# Designing a minibinder for a Chloroflexota nucleotidyl transferase domain

The target is a polymerase nucleotidyl transferase domain-containing protein from an unclassified Chloroflexota bacterium, possibly just one domain of it.

Target sequence: MGEKGIRIRDIEHLKELLCGSPVAIKTAFLFGSRARGDYLEESDWDIMIISPEFANISFPDRATIFLRKIPLRRVELLCYTEKEFEERIGEIGIVAEATKGKRLV

The site spans the target's strand residues Glu76 to Tyr80, helical residues Phe59, Pro60, Arg88, Ile94 and Glu97, and loop residues Phe31, Asp44 and Glu91 to Gly93. The binder is a helical protein of 70 residues.

Starting binder: SRRAMLQVFHRYVRRIGRGFPVAENIFGQTLAETGSVDAALARARAWVLRRRPELRPAFDELERAIRAVQ

This is the structural model for those sequences.
């Protein structure tokens, strides 16, 4: 039995997976090495998900809950509500970095 | 300054990856809510090291760098 979960083939496959998501996704971004193009084959997919469904979930637990519904392999997820995203977009950090990446949703 | 500390933290996020993006969010949020660098580092550190204790040397390095620009 191979590794469990869905291996992302490329950006278009990732967009398709997120489009079919049972989690309501307001917007999403690809960032990090795979957005920049300097990734290794074993590099994680760095994905930011903005969804109203995270509002009652502590920030550190959101990725685990999302992955239970969409079991993506080799991902690092950062999961925000829209309010949290808007609060951080003007500040130096990973939210601003993600918006310079590639929009997935 | 806050800006300098966030720039330093983000440099480590880019270099280390795994685990540090979540820690950056915890650091920034705690700093904004409390105004305390000590509290922000402690919470971010606890989260990272509970899950990835092997990142202790990297977090120690980050913490020293943050305090140097504090």
């Amino acid at each position: 039995m191979g590794e469990k979960g869905i291996r992302i083939r490329d950006i278009e496959h990732l967009k398709e997976l997120l489009c079919g998501s049972p989690v309501a996704i307001k917007t999403a971004f690809l960032f990090g090495s795979r957005a920049r193009g300097d990734y290794l084959e074993e590099s994680d997919w760095d994905i930011m998900i903005i969804s109203p469904e995270f509002a009652n979930i502590s920030f550190p637990d959101r990725a685990t809950i999302f992955l239970r519904k969409i079991p993506l392999r080799r991902v690092e997820l950062l999961c925000y509500t829209e309010k949290e995203f808007e609060e951080r977009i003007g500040e130096i950090g990973i939210v601003a970095e993600a918006t310079k990446g590639k929009r997935l949703v | 300054s806050r800006r300098a500390m966030l720039q330093v933290f983000h440099r480590y996020v880019r270099r280390i990856g795994r685990g540090f993006p979540v820690a950056e969010n915890i650091f920034g949020q705690t700093l904004a809510e409390t105004g305390s660098v000590d509290a922000a580092l402690a919470r971010a550190r606890a989260w990272v090291l509970r899950r990835r204790p092997e990142l202790r040397p990297a977090f120690d390095e980050l913490e020293r760098a943050i305090r140097a620009v504090q």

Every structure and effect on binding here is a computed estimate, and none has been measured. Mutations are always in the binder, and each mutant is compared with the parent sequence, meaning the best design so far. The first parent cannot be placed reliably on the target, so its contacts are unknown.

## The binder's first two helices

Problem: How does mutating arginine 2 to lysine, in helix 1, change predicted affinity?

Solution: The mutant closely matches the parent sequence, which is kept. Lys2 only grazes the target's Glu91, and exchanging one long cation for another probably changes little.

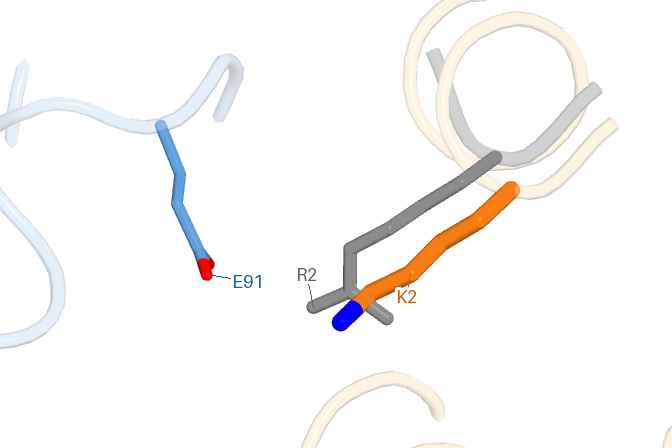
Arginine 2 to lysine beside target Glu91, with the old side chain gray, the new one orange and target residues blue. Throughout, dashed lines are the polar contacts of just the one model drawn; the text follows the consensus of the predictions, so the two can differ.

Problem: If the binder instead carries the mutation arginine 2 to phenylalanine, does modelled binding get stronger?

Solution: No, it weakens, and the mutation is dropped. The binder's position remains uncertain. Since lysine is tolerated, the lost positive charge may matter.

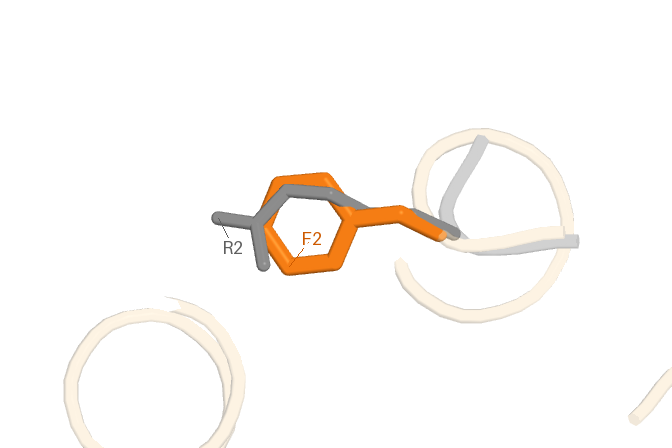
Arginine 2 to phenylalanine, with the old binder overlaid on the new pose and no target residue near enough to draw.

Problem: Is predicted binding impaired by mutating arginine 14 to phenylalanine, further along helix 1?

Solution: Yes, it is impaired, so Arg14 stays. An aromatic ring replaces a charge, but without a dependable placement no contact explains the decline.

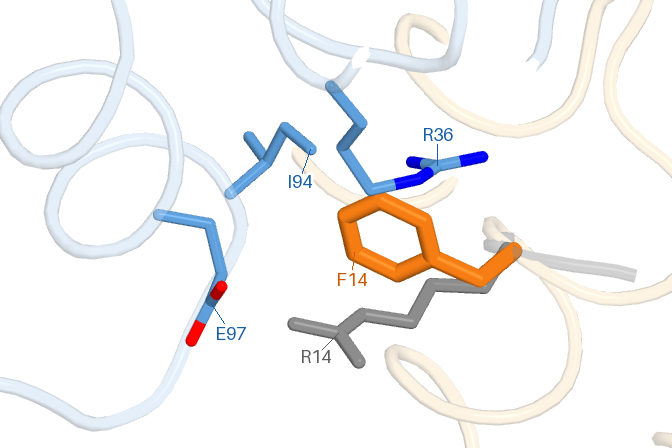
Arginine 14 to phenylalanine, with target Arg36, Ile94 and Glu97.

Problem: With alanine 23 to glycine and alanine 32 to lysine, both in helix 2, does computed binding go down?

Solution: No, it holds steady, and neither mutation is carried forward. Glycine tends to loosen a helix and lysine adds charge, but the pair leaves the docking unresolved.

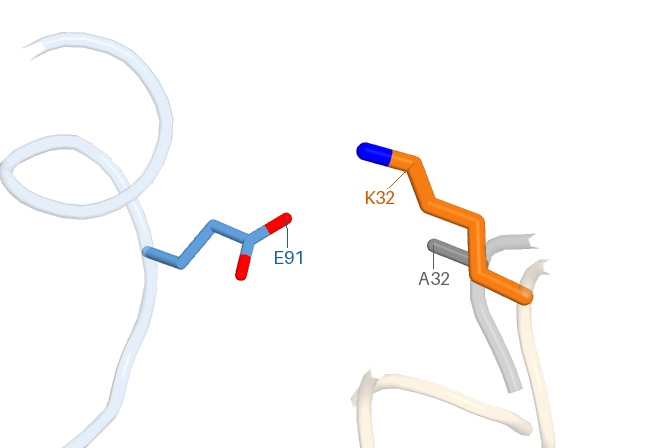
Alanine 32 to lysine, with target Glu91.

Problem: What happens to predicted binding on mutating arginine 3 to tryptophan, in helix 1?

Solution: It gets weaker, and the parent sequence stands. The large ring gives the binder no settled position, leaving the cause unclear.

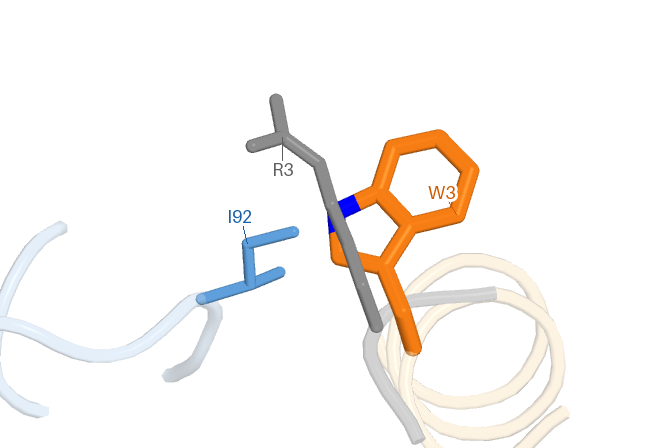
Arginine 3 to tryptophan, with target Ile92.

Problem: How does mutating glutamine 7 to tyrosine, one helical turn on, compare with the parent sequence?

Solution: Predicted affinity is about equal, so Gln7 remains. Tyr7 rests against the target's Ile92, a reasonable hydrophobic partner, but this contact appears insufficient for a gain.

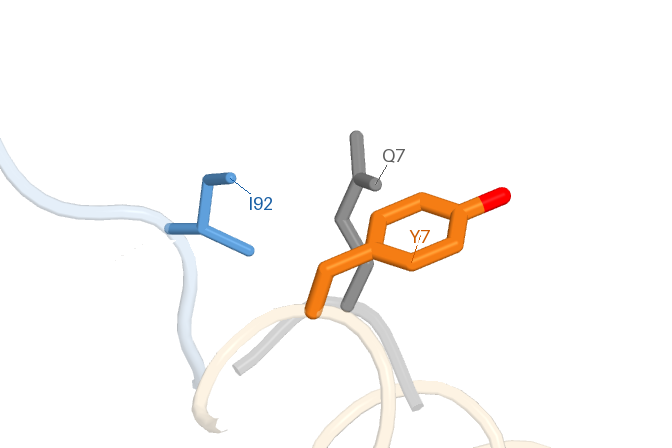
Glutamine 7 to tyrosine, with target Ile92.

Problem: Would mutating glutamate 24 to valine, in helix 2, strengthen modelled binding?

Solution: No, it would weaken it, and the mutant is set aside. Valine removes a charge and suits helices poorly, though the placement is too uncertain to support either explanation.

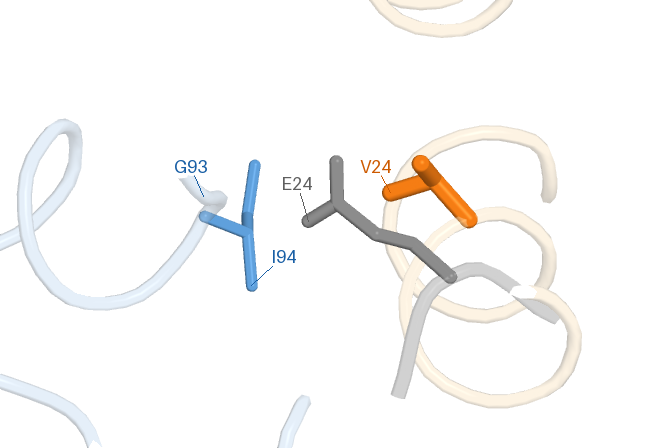
Glutamate 24 to valine, with target Gly93 and Ile94.

Problem: Is predicted binding impaired by combining arginine 14 to serine with arginine 18 to methionine, in the loop after helix 1?

Solution: Yes, and both arginines are retained. The mutant sheds positive charge and still lacks a convincing orientation. The effects of the two mutations cannot be separated.

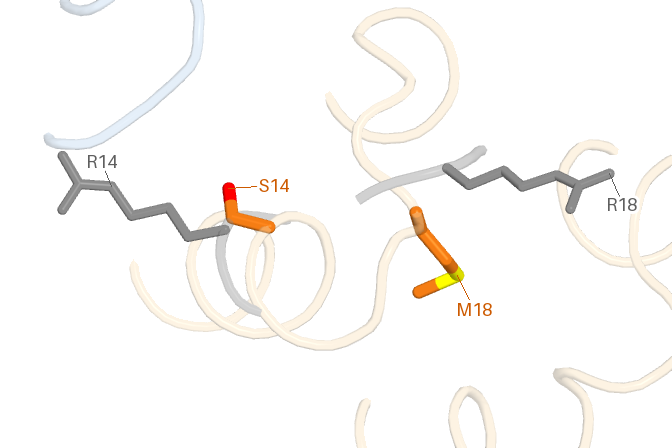
Arginine 18 to methionine and arginine 14 to serine, with the old binder overlaid on the new pose and no target residue near enough to draw.

## The middle of helix 2

Problem: If the mutation is asparagine 25 to glutamate, in helix 2, does computed binding go down?

Solution: No, it rises sharply, and this mutant becomes the parent sequence. The binder now has a defined place on the target. Glu25 lies against the target's Phe59, Tyr80 and Arg88, forming a hydrogen bond with Tyr80 and a salt bridge with Arg88. Longer than asparagine and negatively charged, it probably anchors the helix by reaching both polar partners while its carbon stem packs.

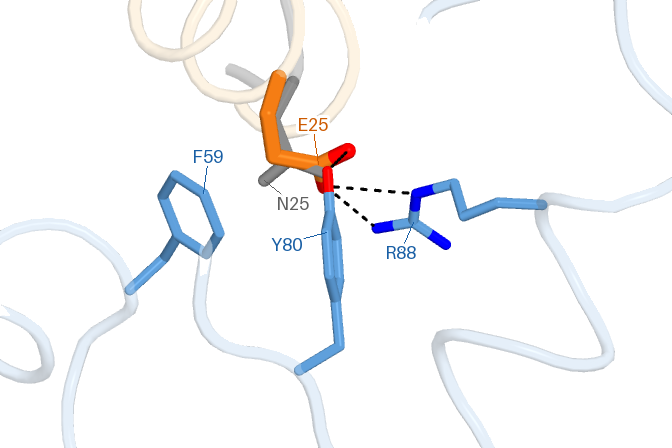
Asparagine 25 to glutamate, with target Phe59, Tyr80 and Arg88.

Problem: The binder's Gly28, one turn away, makes no consistent contact with the target. What happens to predicted binding with glycine 28 to tyrosine?

Solution: It improves, and Tyr28 joins Glu25 in the parent sequence. The ring packs against the target's Arg88 and Glu91. The binder's Arg3 and Leu6 also meet target Ile92, and its Glu24 forms a salt bridge with target Arg88. Tyrosine likely fills vacant space and may steady the helix better than glycine.

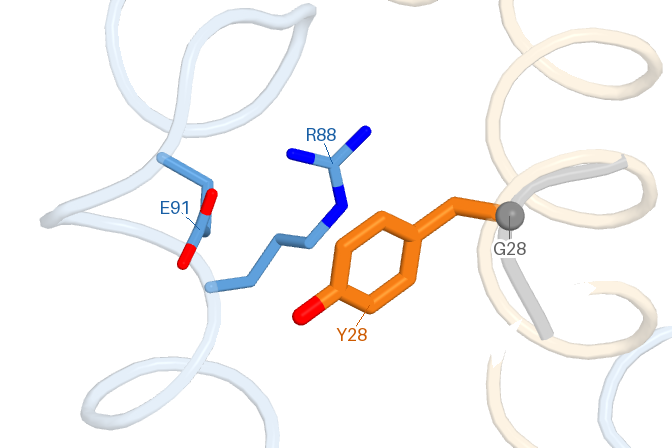
Glycine 28 to tyrosine, with target Arg88 and Glu91.

## Helices 1 and 2 along the target's Arg88 to Glu97

Problem: The binder's Leu6 touches target Ile92, while its Glu25 engages target Phe59, Tyr80 and Arg88. How does a mutant with leucine 6 to lysine and glutamate 25 to histidine compare?

Solution: Its predicted affinity falls far short, and it is discarded. Lys6 keeps the Ile92 contact and adds a salt bridge with target Glu91, while His25 retains only Phe59. Binder His10 and Val22 gain packing, but binder Arg2, Gly19 and Pro21 lose their contacts with target Glu91, Glu76 and Phe31, respectively. Losing the carboxylate at 25 is a plausible cause, although Lys6 may contribute.

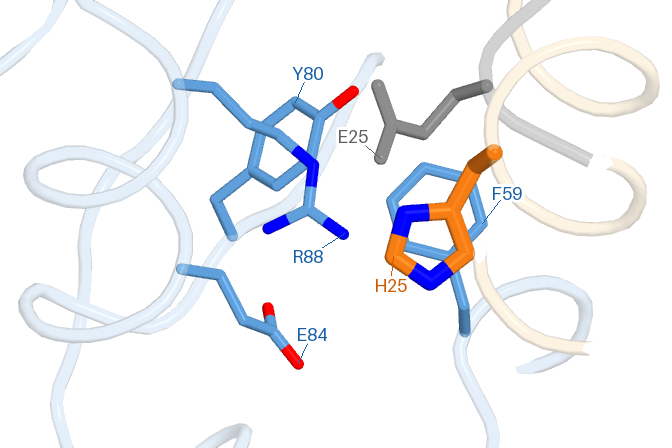
Glutamate 25 to histidine, with target Phe59, Tyr80, Glu84 and Arg88.

Problem: The binder's Gln7 now leans on target Ile92. Would glutamine 7 to lysine strengthen modelled binding?

Solution: No, it would stay about the same, so the parent sequence is unchanged. Lys7 touches Ile92 too. Together with the earlier tyrosine result, this suggests that the position accepts varied side chains able to lie against the isoleucine.

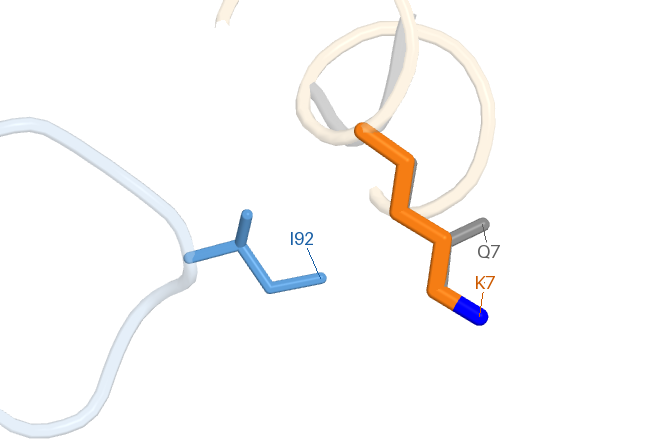
Glutamine 7 to lysine, with target Ile92.

Problem: The binder's Arg14 packs against target Glu97 and forms a salt bridge with it. Is predicted binding impaired by arginine 14 to histidine?

Solution: Yes, and arginine is kept. His14 makes a hydrogen bond to Glu97, but the salt bridge and packing disappear. A shorter, mostly neutral side chain is probably a poorer partner for the acid. A preference for a long cation also fits the earlier phenylalanine and serine mutants.

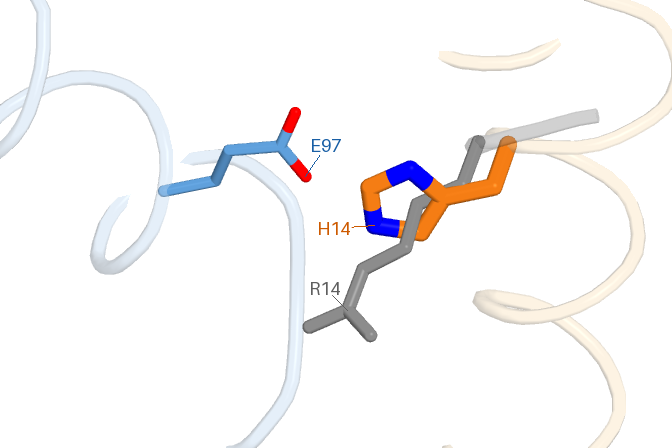
Arginine 14 to histidine, with target Glu97.

Problem: The binder's Glu25 touches target Phe59 and bonds with target Tyr80 and Arg88. With glutamate 25 to aspartate, does computed binding go down?

Solution: Yes, it drops steeply, and Glu25 stays. Asp25 keeps the packing, hydrogen bond and salt bridge, so its own contacts do not explain the result. Elsewhere, binder Leu6, His10 and Pro21 lose packing against target Ile92, Glu97 and Phe31, respectively. An acid shorter by one carbon may reach its partners only by shifting the whole binder.

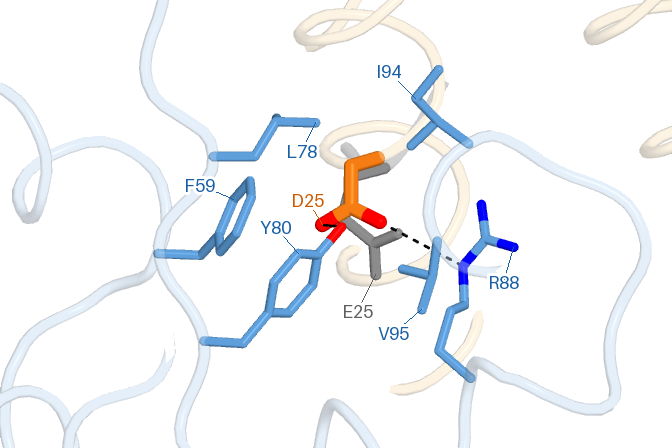
Glutamate 25 to aspartate, with target Phe59, Leu78, Tyr80, Arg88, Ile94 and Val95.

## Around the target's strand, Phe59 and Pro60

Problem: The binder's Val22, in helix 2, touches target Glu76 and Leu78, and its loop residue Arg52 forms a salt bridge with target Asp44. What happens with valine 22 to phenylalanine plus arginine 52 to tyrosine?

Solution: Predicted binding improves, and both mutations enter the parent sequence. Phe22 packs against the target's Phe59, Pro60 and Leu78, a hydrophobic patch well suited to a ring. Tyr52 lies against target Glu76 and makes hydrogen bonds with it and Asp44, while binder Arg51 takes over the Asp44 salt bridge. Either mutation, or both, could account for the gain.

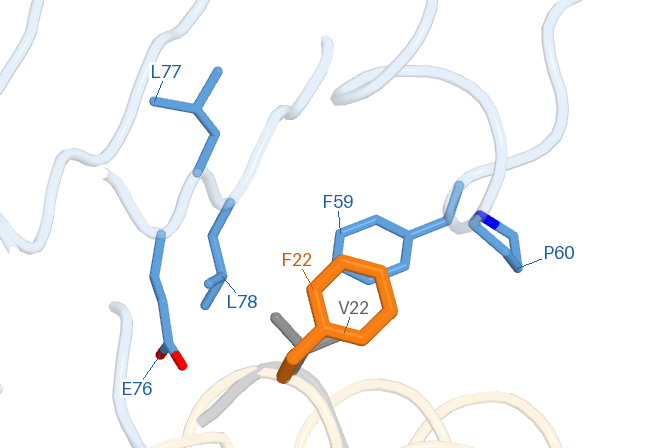
Valine 22 to phenylalanine, with target Phe59, Pro60, Glu76, Leu77 and Leu78.

Problem: In this parent sequence, Glu25 still contacts the target's Phe59, Tyr80 and Arg88. How does mutating glutamate 25 to methionine compare?

Solution: Predicted affinity is much lower, and the mutant is rejected. Met25 packs against target Phe59, Leu78 and Tyr80 but makes neither the hydrogen bond nor the salt bridge. Binder Glu24 and Tyr28 pick up contacts, while binder Phe22 leaves target Phe59 and Pro60, and binder Leu6 leaves target Ile92. Methionine offers length and aspartate offers charge, yet the position appears to need both.

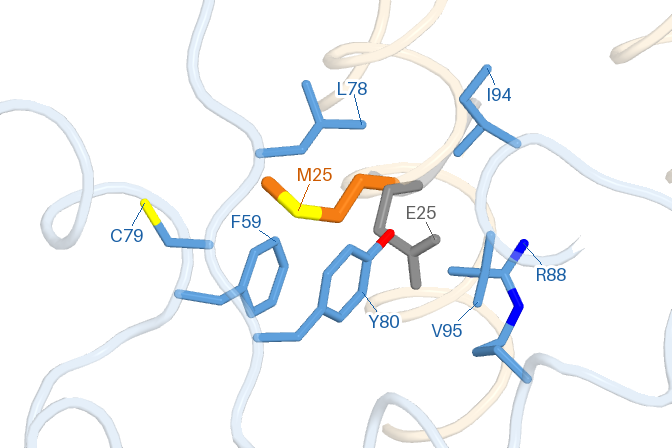
Glutamate 25 to methionine, with target Phe59, Leu78, Cys79, Tyr80, Arg88, Ile94 and Val95.

Problem: The binder's Pro21, at the start of helix 2, sits against target Phe31, Leu78 and Ile94, and its Trp47, in helix 3, touches target Pro60. Would proline 21 to leucine with tryptophan 47 to threonine strengthen modelled binding?

Solution: No, it would weaken it greatly, so neither is adopted. Leu21 keeps Phe31 and Ile94 but exchanges Leu78 for the target's acidic Asp46 and Glu76, and Thr47 has no lasting contact. Binder Gly19 and Tyr52 lose their hydrogen bonds to Glu76, and binder His10 shifts its packing from target Glu97 to Ile92. Leucine may fit less snugly than proline, but the missing tryptophan could matter as much.

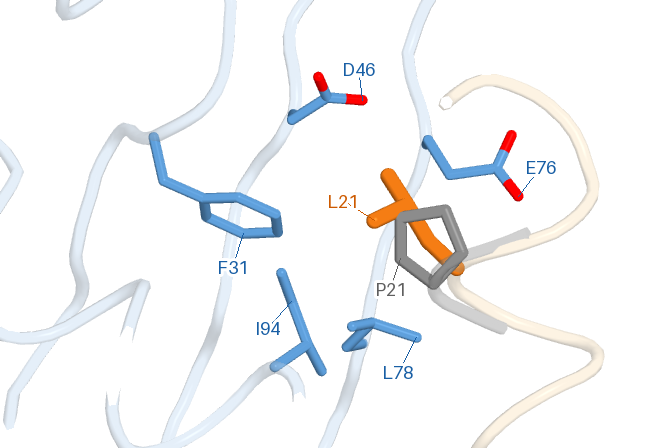
Proline 21 to leucine, with target Phe31, Asp46, Glu76, Leu78 and Ile94.

Problem: The binder's Pro21 has those same hydrophobic partners, and its Tyr52 bonds with target Asp44 and Glu76. Is predicted binding impaired by proline 21 to arginine with tyrosine 52 to arginine?

Solution: Yes, severely, and the parent sequence is retained. Arg21 forms a salt bridge with target Asp46, as does binder Arg18, but of proline's partners it keeps only Ile94. Arg52 makes no stable contact, and binder Leu6 and His10 lose contacts in helix 1. The new charge pairs apparently cannot repay the lost packing and hydrogen bonds, though neither mutation is tested alone.

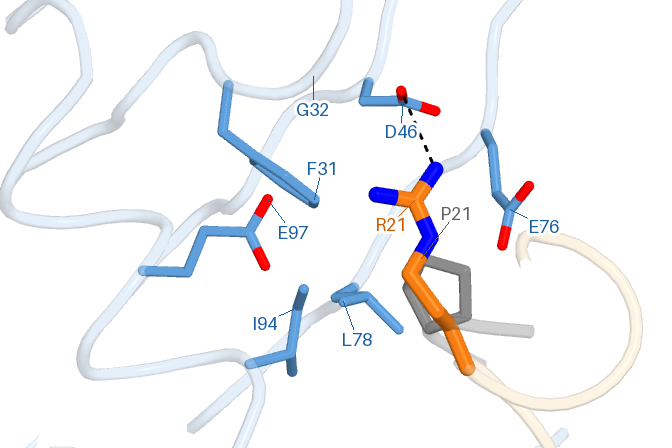
Proline 21 to arginine, with target Phe31, Gly32, Asp46, Glu76, Leu78, Ile94 and Glu97.

Problem: The binder's Ile26, in helix 2, touches target Phe59 and Pro60. With isoleucine 26 to leucine, does computed binding go down?

Solution: No, it holds roughly level, and Ile26 remains. Leu26 touches only Pro60, while binder Trp47 loses its Pro60 contact and binder Arg51 its salt bridge with target Asp44. A similar hydrophobic side chain seems adequate here, and those outlying contacts may contribute little.

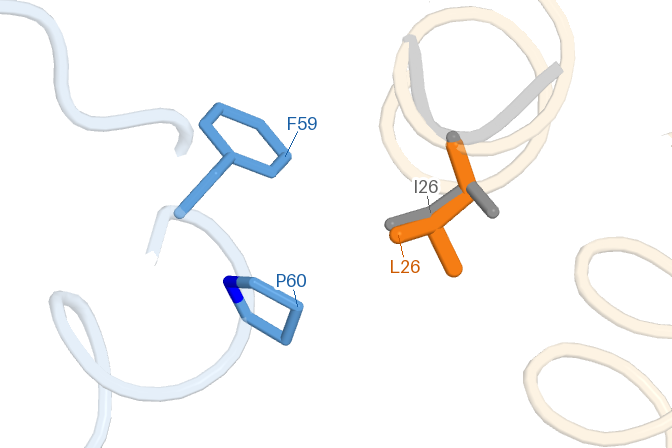
Isoleucine 26 to leucine, with target Phe59 and Pro60.

## What the target asks of a binder

The best design carries valine 22 to phenylalanine, asparagine 25 to glutamate, glycine 28 to tyrosine and arginine 52 to tyrosine. It is predicted to bind far better than the starting binder, through a confidently modelled interface.

Final binder: SRRAMLQVFHRYVRRIGRGFPFAEEIFYQTLAETGSVDAALARARAWVLRRYPELRPAFDELERAIRAVQ

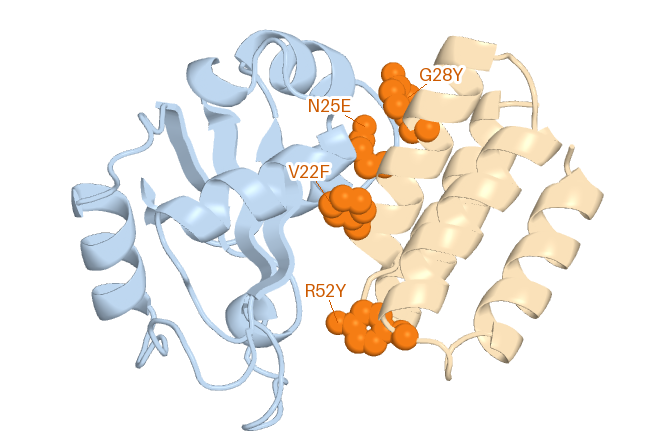
The final complex, with the target pale blue, the binder pale orange and side chains that differ from the start as orange spheres.

Above all, the predictions favor glutamate at binder position 25, with the reach and charge to engage the target's Tyr80 and Arg88. They also favor tyrosine at 28, against target Arg88 and Glu91, and arginine at 14, opposite target Glu97.

With less certainty, since the evidence comes from paired mutations, they favor compact proline at 21 against target Phe31, Leu78 and Ile94, phenylalanine at 22 over target Phe59, Pro60 and Leu78, and tyrosine at 52 beside target Asp44 and Glu76. Binder position 2 seems to prefer a cation, consistent with its final salt bridge to target Glu91. Position 7 tolerates varied side chains, and 26 accepts isoleucine or leucine.

The predictions argue against shortening or neutralizing the acid at 25, removing the charge at 14, placing aromatic rings at 2 or 3, putting valine at 24, and giving up hydrophobic packing around 21 for new salt bridges.